Scientist: The target is mouse cystatin-F: ARPPDFCSKDLISSVKPGFPKTIETNNPGVLKAARHSVEKFNNCTNDIFLFKESHVSKALVQVVKGLKYMLEVKIGRTTCRKTMHHQLDNCDFQTNPALKRTLYCYSEVWVIPWLHSFEVPVLLCQ

The starting minibinder is: HLSPEEAEEREIEGEIQYILEFLTPAMERVLERVASGELALDEDVREDMEEFLNIGRILLEVAKGVENIDPEQIERLKEVMRRMEAVLAQ

Modelled complex:
């Protein structure tokens, strides 16, 4: 098995065909998966400011030895600097046009609840 | 031999059964440890219980379209969820 690589750009998707179902974008698991996605973005990029999830526009869930969420999520640059100890919940989005940046992302988040673990094997932002 | 559609259905059934085999016992263990006093019902444990319940609800919804799931395992999950909900309500 391949070891976890939190910041890898290796986009090896382990998507298995299954029975994906649309799920409400406000579902607590979806919201947590969106947070996991943006946390990976922040850990794998060099921006001075933290990004935060702002909107989940579509969510699917699939049973694959755990639950895999497939999200369309909008993220935006915040006023919180990476070098400070910030909780993202307390971070406001940038309002200065020179600093604002919005990215539209597709992510896949795999959760294994009985192991209290998750991975973000796919994160593609543009 | 199974058609492509039947093979896919068998795979989905297997994935659901796999989760049921691990999820329900994990929830039961948490409930047992809280009941015995071994595990304090603090904010972290409450959050774990809420996550288990959310995942249980998703699994039950996914399972509605699948006919070959052991109904005893479904009822076991529903029962442990009811117990966990009761603990969180106190």

Colleague: All structures and binding changes here are computed predictions, with no measurement to confirm them.

Scientist: What do F22K and I55A do to the starting binder?

Colleague: Predicted affinity is far higher, and this design becomes the incumbent. On binder helix 1, Lys22 lies against target Trp114, as phenylalanine did. On helix 2, Ala55 only grazes target Leu67 and Pro113, where isoleucine rested. Lysine may suit a partly exposed site and alanine may relieve crowding, but their contributions cannot be separated.

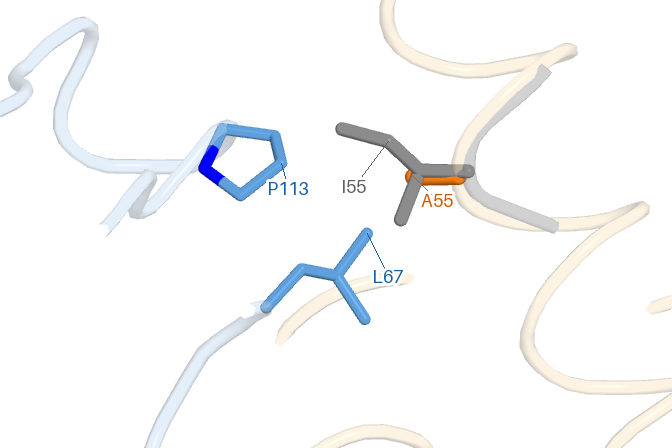
I55A beside target Leu67 and Pro113, with the old side chain gray, the new one orange and target residues blue. Here and below, any dashes link polar atoms that lie close in one sampled model; the text goes by what most predictions agree on, which may be fewer bonds.

Scientist: And adding I19Q with V62Q?

Colleague: The predicted effect is negative. Binder Gln19 retains isoleucine's contacts with target Val63, Gly66 and Trp114 and adds a hydrogen bond to the Gly66 backbone. Binder Gln62 leaves target Lys21 and bonds to the backbone of Phe19 and Val61. These bonds may not repay the cost of taking two amides out of water.

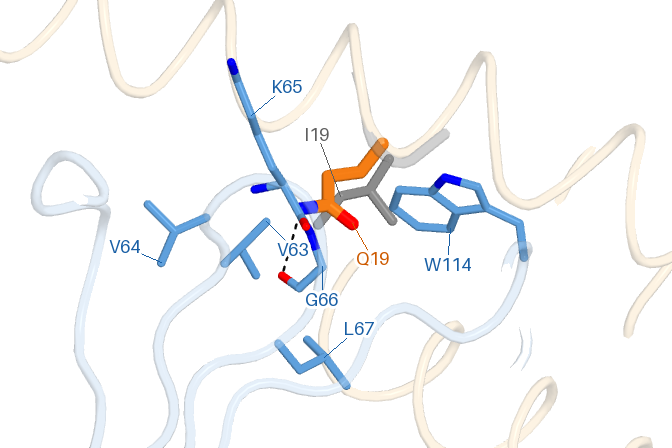
I19Q with target Val63 through Leu67 and Trp114.

Scientist: What about V62I alone?

Colleague: Predicted affinity is slightly higher, making this the incumbent. On helix 2, valine met target Lys21 and Val63, whereas isoleucine keeps only Lys21. A little more hydrophobic surface may help, though the contacts do not explain the gain.

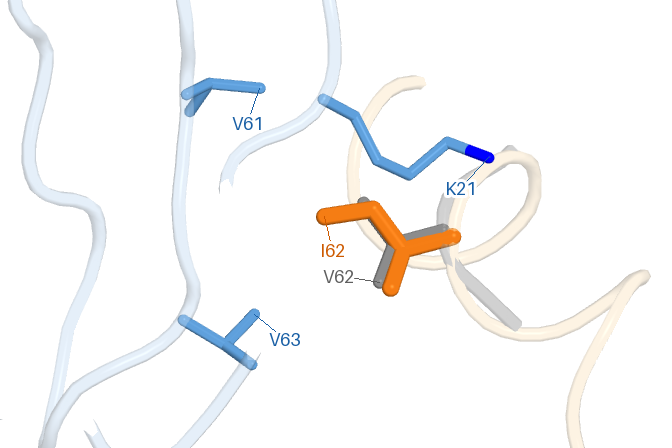
V62I near target Lys21, Val61 and Val63.

Scientist: How do I12T, E15Q and D48W fare?

Colleague: Together they lower predicted affinity. Binder Thr12 gains hydrogen bonds to the target backbone at Pro17 and Gly18, and binder Trp48 gains one at target Pro113. Binder Gln15 keeps its backbone bond to target Lys65 but, being neutral, loses the salt bridge. The bridge from binder Glu51 to target Lys32 also goes, so lost charge pairing may outweigh the new bonds.

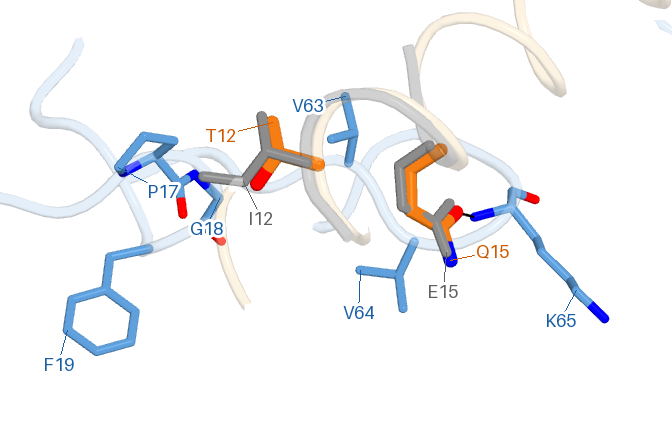
E15Q and I12T with target Pro17 through Phe19 and Val63 through Lys65.

Scientist: What does I58L do?

Colleague: Its predicted effect is negative. From helix 2, binder Ile58 reaches target Ile23, Val61, Leu67 and Tyr69, while leucine reaches only Tyr69. The two side chains are equal in size but branch differently, suggesting that this hydrophobic patch selects for shape.

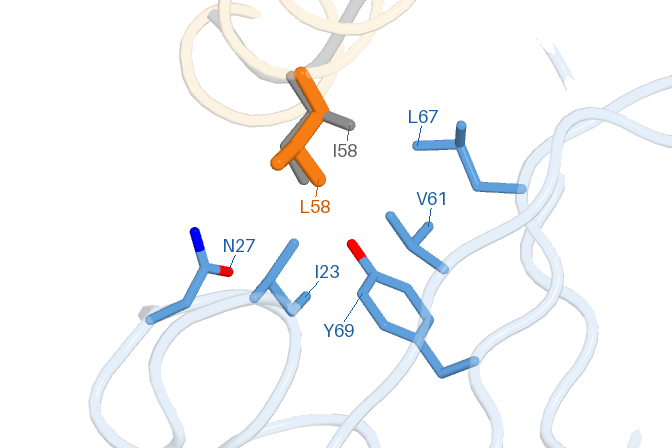
I58L among target Ile23, Val61, Leu67 and Tyr69.

Scientist: And N54W with E61Y, on the same helix?

Colleague: Predicted affinity is lower. Binder Asn54 hydrogen-bonds to target Asn27, whereas tryptophan leans on target Pro28. Binder Tyr61 engages target Lys21 and Thr22, where glutamate hardly reached Lys21. Losing the asparagine pairing may cost more than the rings add, though either edit could be responsible.

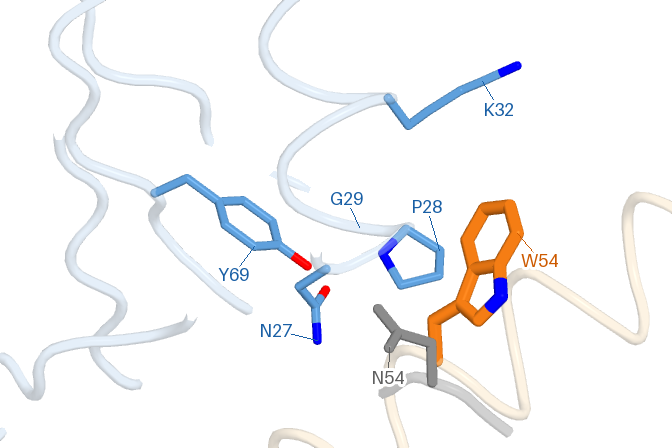
N54W near target Asn27, Pro28 and Gly29.

Scientist: What happens with E15W and I19F?

Colleague: The predicted effect is strongly negative. In the incumbent, binder Glu15 and Ile19 hold the target stretch from Val63 to Gly66. The edited binder cannot be placed reliably, so its contacts are unknown. Removing the charge and adding two bulky rings plausibly disrupts the fit of helix 1.

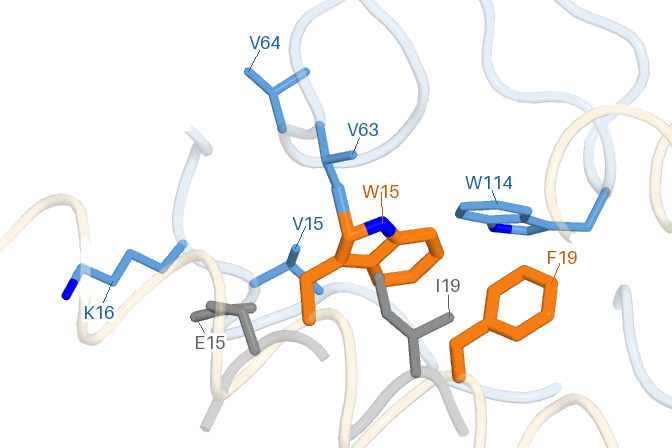
E15W and I19F near target Lys16, Val63, Val64 and Trp114, with the old binder laid onto the new pose.

Scientist: How about I12T, E15Q and I19A?

Colleague: Predicted affinity is about the same, so the incumbent stays. Binder Thr12 adds a bond to the target Phe19 backbone. Binder Gln15 loses the salt bridge to target Lys65 but gains a backbone bond at Lys16. Binder Ala19 withdraws from target Val63 and Gly66, keeping Trp114. Gains and losses may cancel.

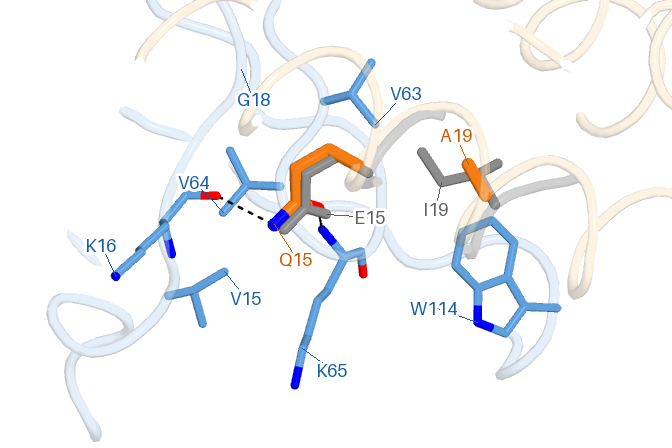
E15Q and I19A with target Lys16, Val63, Lys65 and Trp114.

Scientist: What comes of E11V, L23G and A55I?

Colleague: The predicted effect is roughly neutral, and none is kept. Binder Val11 picks up target Phe19, while binder Gly23 nearly abandons target Trp114. Binder Ile55 again meets target Leu67 and Pro113, plus Val111. Isoleucine is tolerated in this company, which cautions against crediting I55A alone for the earlier gain.

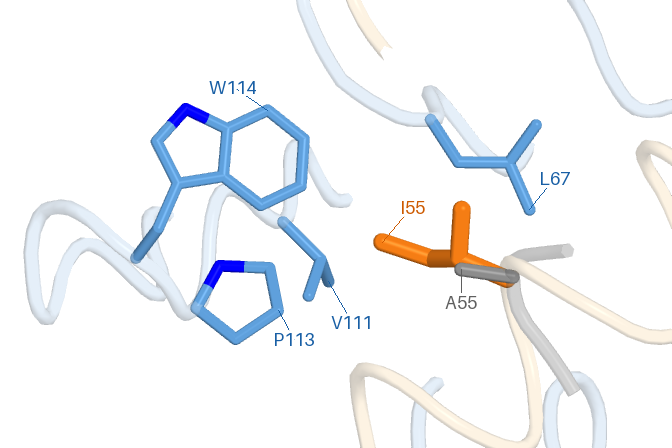
A55I beside target Leu67, Val111 and Pro113.

Scientist: And E15Q paired with Y18L?

Colleague: That design has lower predicted affinity. Binder Gln15 gives up the salt bridge to target Lys65 and contact with Pro17 and Val63. Binder Leu18 still meets target Lys65 but lacks tyrosine's reach to Trp114. Both edits thin the contacts of helix 1, which may explain the decline.

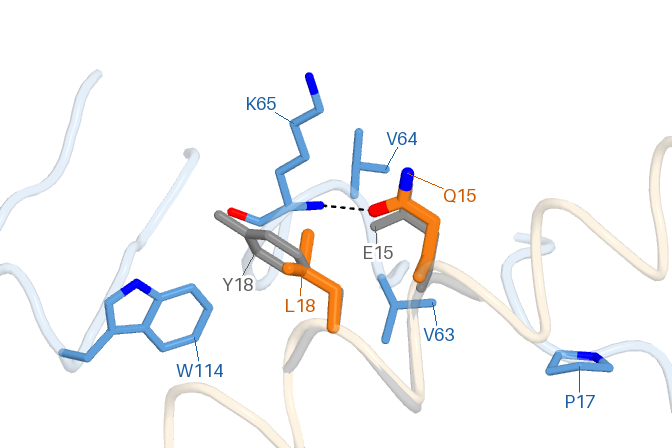
E15Q and Y18L with target Pro17, Val63, Lys65 and Trp114.

Scientist: What about I12T, I19A and V66Y?

Colleague: The predicted effect is slightly positive, and all three enter the incumbent. Binder Thr12 and the loop residue Tyr66 only brush target Gly18 and Phe19. Binder Ala19 keeps just target Trp114, while binder Leu59 and Ile62 now meet target Val63. The smaller residue may let helix 2 settle closer, although no edit is isolated.

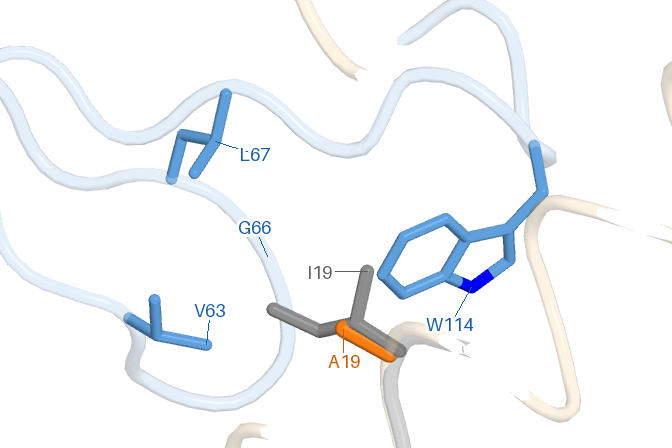
I19A near target Val63, Gly66, Leu67 and Trp114.

Scientist: From there, what do T12H and I62F do?

Colleague: They leave predicted affinity essentially unchanged and are not retained. Binder His12 sits more fully against target Gly18 and Phe19, and binder Phe62 extends beyond target Val63 to Lys21 and Val61. However, binder Asn54 and Ala55 lose target Pro28 and Pro113, so helix 2 may simply trade one contact area for another.

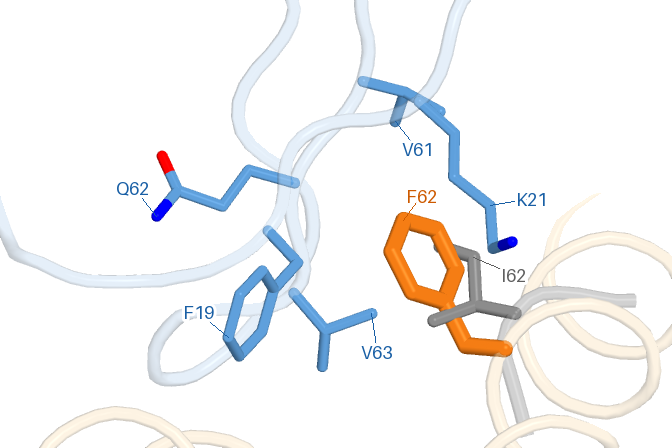
I62F with target Lys21, Val61 and Val63.

Scientist: How does a design with E9W, K22Q and N54S compare?

Colleague: Its predicted affinity is lower. Binder positions 9 and 22 keep their target partners, Phe19 and Trp114. The shorter binder Ser54 bonds to the target Gly29 backbone in place of asparagine's contacts with Asn27 and Pro28. That exchange is a possible cause, as is the loss of binder Tyr18's contact with target Lys65.

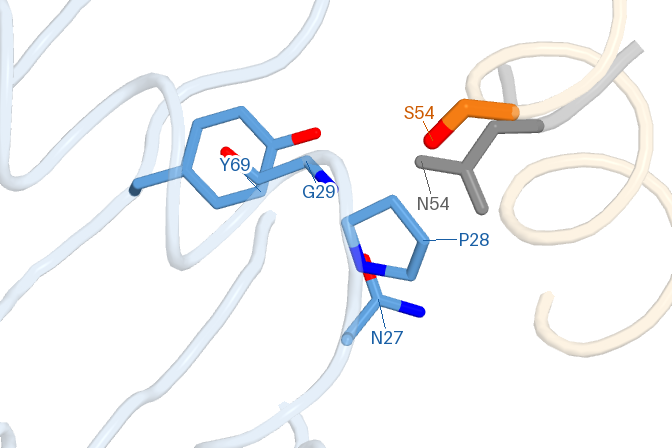
N54S beside target Asn27, Pro28 and Gly29.

Scientist: And A26I by itself?

Colleague: There is no appreciable predicted effect, so alanine stays. Either side chain touches target Trp114 from helix 1, and binder Leu23 loses that contact when isoleucine arrives. Extra bulk seems only to redistribute contact around the ring.

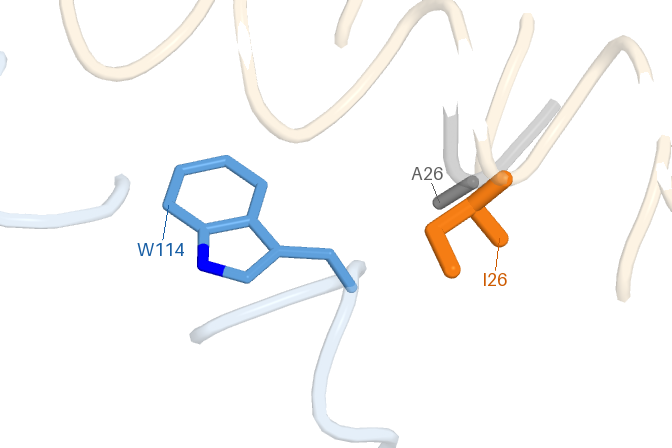
A26I next to target Trp114.

Scientist: What follows from A19F and D48W?

Colleague: Lower predicted affinity. Binder Phe19 adds target Val63, Gly66 and Leu67, and binder Trp48 rests on target His116 and bonds to the Pro113 backbone. Yet binder Glu51 loses its salt bridge to target Lys32, as in the other design containing D48W. The large rings may push the helices out of their preferred position.

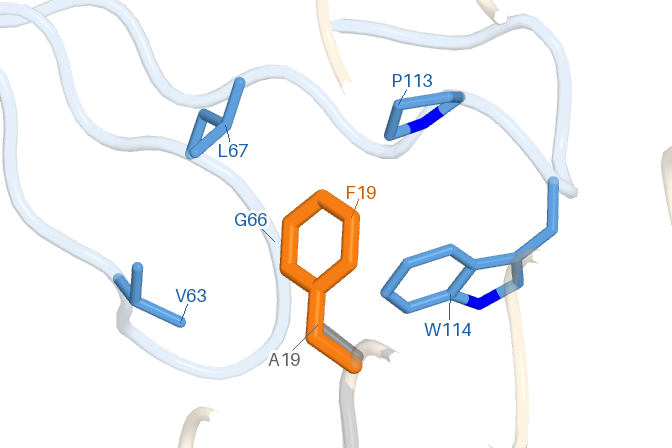
A19F among target Val63, Gly66, Leu67 and Trp114.

Scientist: How about Y18L, M27I and F52L?

Colleague: Predicted affinity holds about level, and the incumbent stands. Binder Leu18 loses target Lys65 and Trp114, while binder position 27 has no stable partner either way. Binder Leu52 keeps target Pro113 but drops His116. Even binder Glu15's salt bridge disappears, so the contacts do not explain this tolerance.

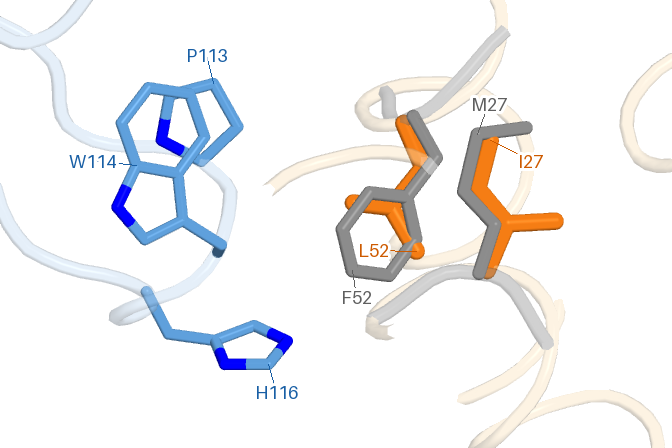
F52L and M27I with target Pro113, Trp114 and His116.

Scientist: What do E8W, N54Y and I58N give?

Colleague: A negative predicted effect. Binder Trp8 spreads from target Phe19 to Pro3 and Val15, and binder Tyr54 exchanges the bond to target Asn27 for contact with Gly29 and Lys32. Binder Asn58 bonds to target Asn27 and Tyr69 but gives up isoleucine's hydrophobic contacts. That loss echoes I58L, though the other edits may contribute.

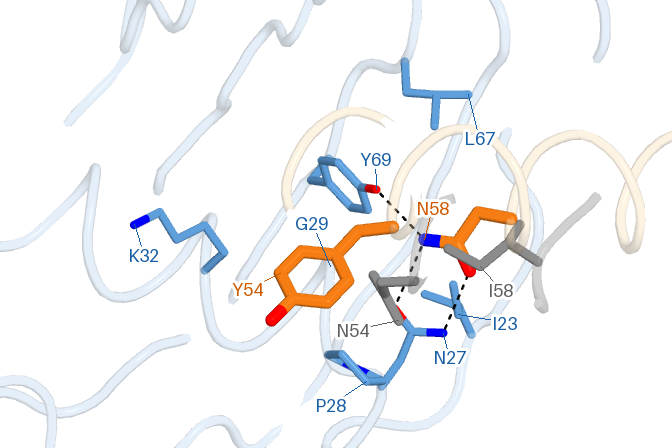
I58N and N54Y with target Ile23, Asn27, Lys32, Leu67 and Tyr69.

Scientist: And A19I with I62N?

Colleague: Predicted affinity comes out lower. Binder Ile19 regains target Val63 and Gly66, while binder Asn62 keeps target Val63 and adds Lys21. The contacts alone do not account for the drop, but a polar amide against valine may be costly, as may the restored bulk at binder position 19.

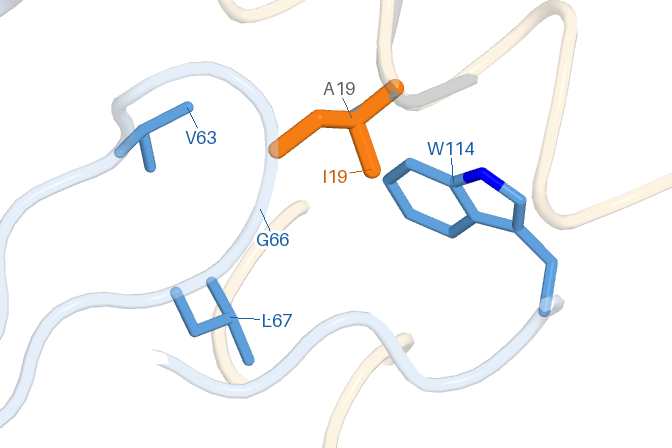
A19I near target Val63, Gly66 and Trp114.

Scientist: Which design ranks highest overall?

Colleague: The incumbent carrying I12T, I19A, F22K, I55A, V62I and V66Y, with far higher predicted affinity than the start: HLSPEEAEERETEGEIQYALEKLTPAMERVLERVASGELALDEDVREDMEEFLNAGRILLEIAKGYENIDPEQIERLKEVMRRMEAVLAQ

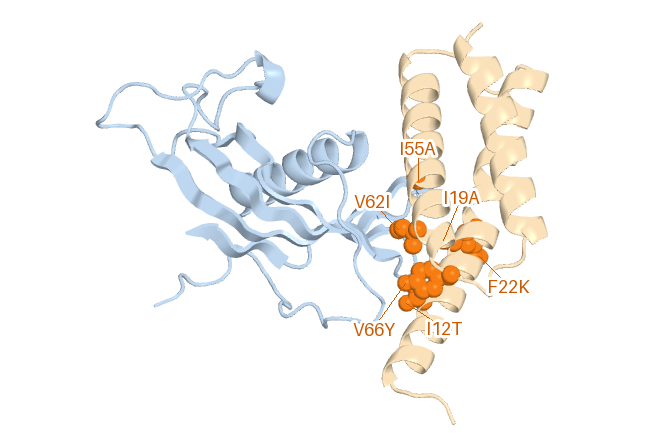
The final complex, with the target pale blue, the binder pale orange and side chains that differ from the start as orange spheres.

Scientist: What does this target want from a binder?

Colleague: On binder helix 2, the predictions favor isoleucine at 58, fitted to target Ile23, Val61, Leu67 and Tyr69, and a hydrophobic residue at 62, where isoleucine slightly beats valine. Single edits support both preferences.

The rest is mostly inferred from combined edits. The predictions favor binder Glu15 beside target Lys65, binder Glu51 beside target Lys32, and binder Asn54 bonded to target Asn27. Binder positions 18, 19, 22, 23 and 26 surround target Trp114, with alanine favored at 19 and some freedom at 18, 23 and 26. Binder Lys22 and Ala55 together bring the largest predicted gain.

On the binder, the predictions argue against polar amides at 58 or 62, leucine at 58, serine at 54, and large aromatic rings at 15, 19, 48 or 54. They favor preserving shape and charge pairing over simply adding bulk or hydrogen bonds.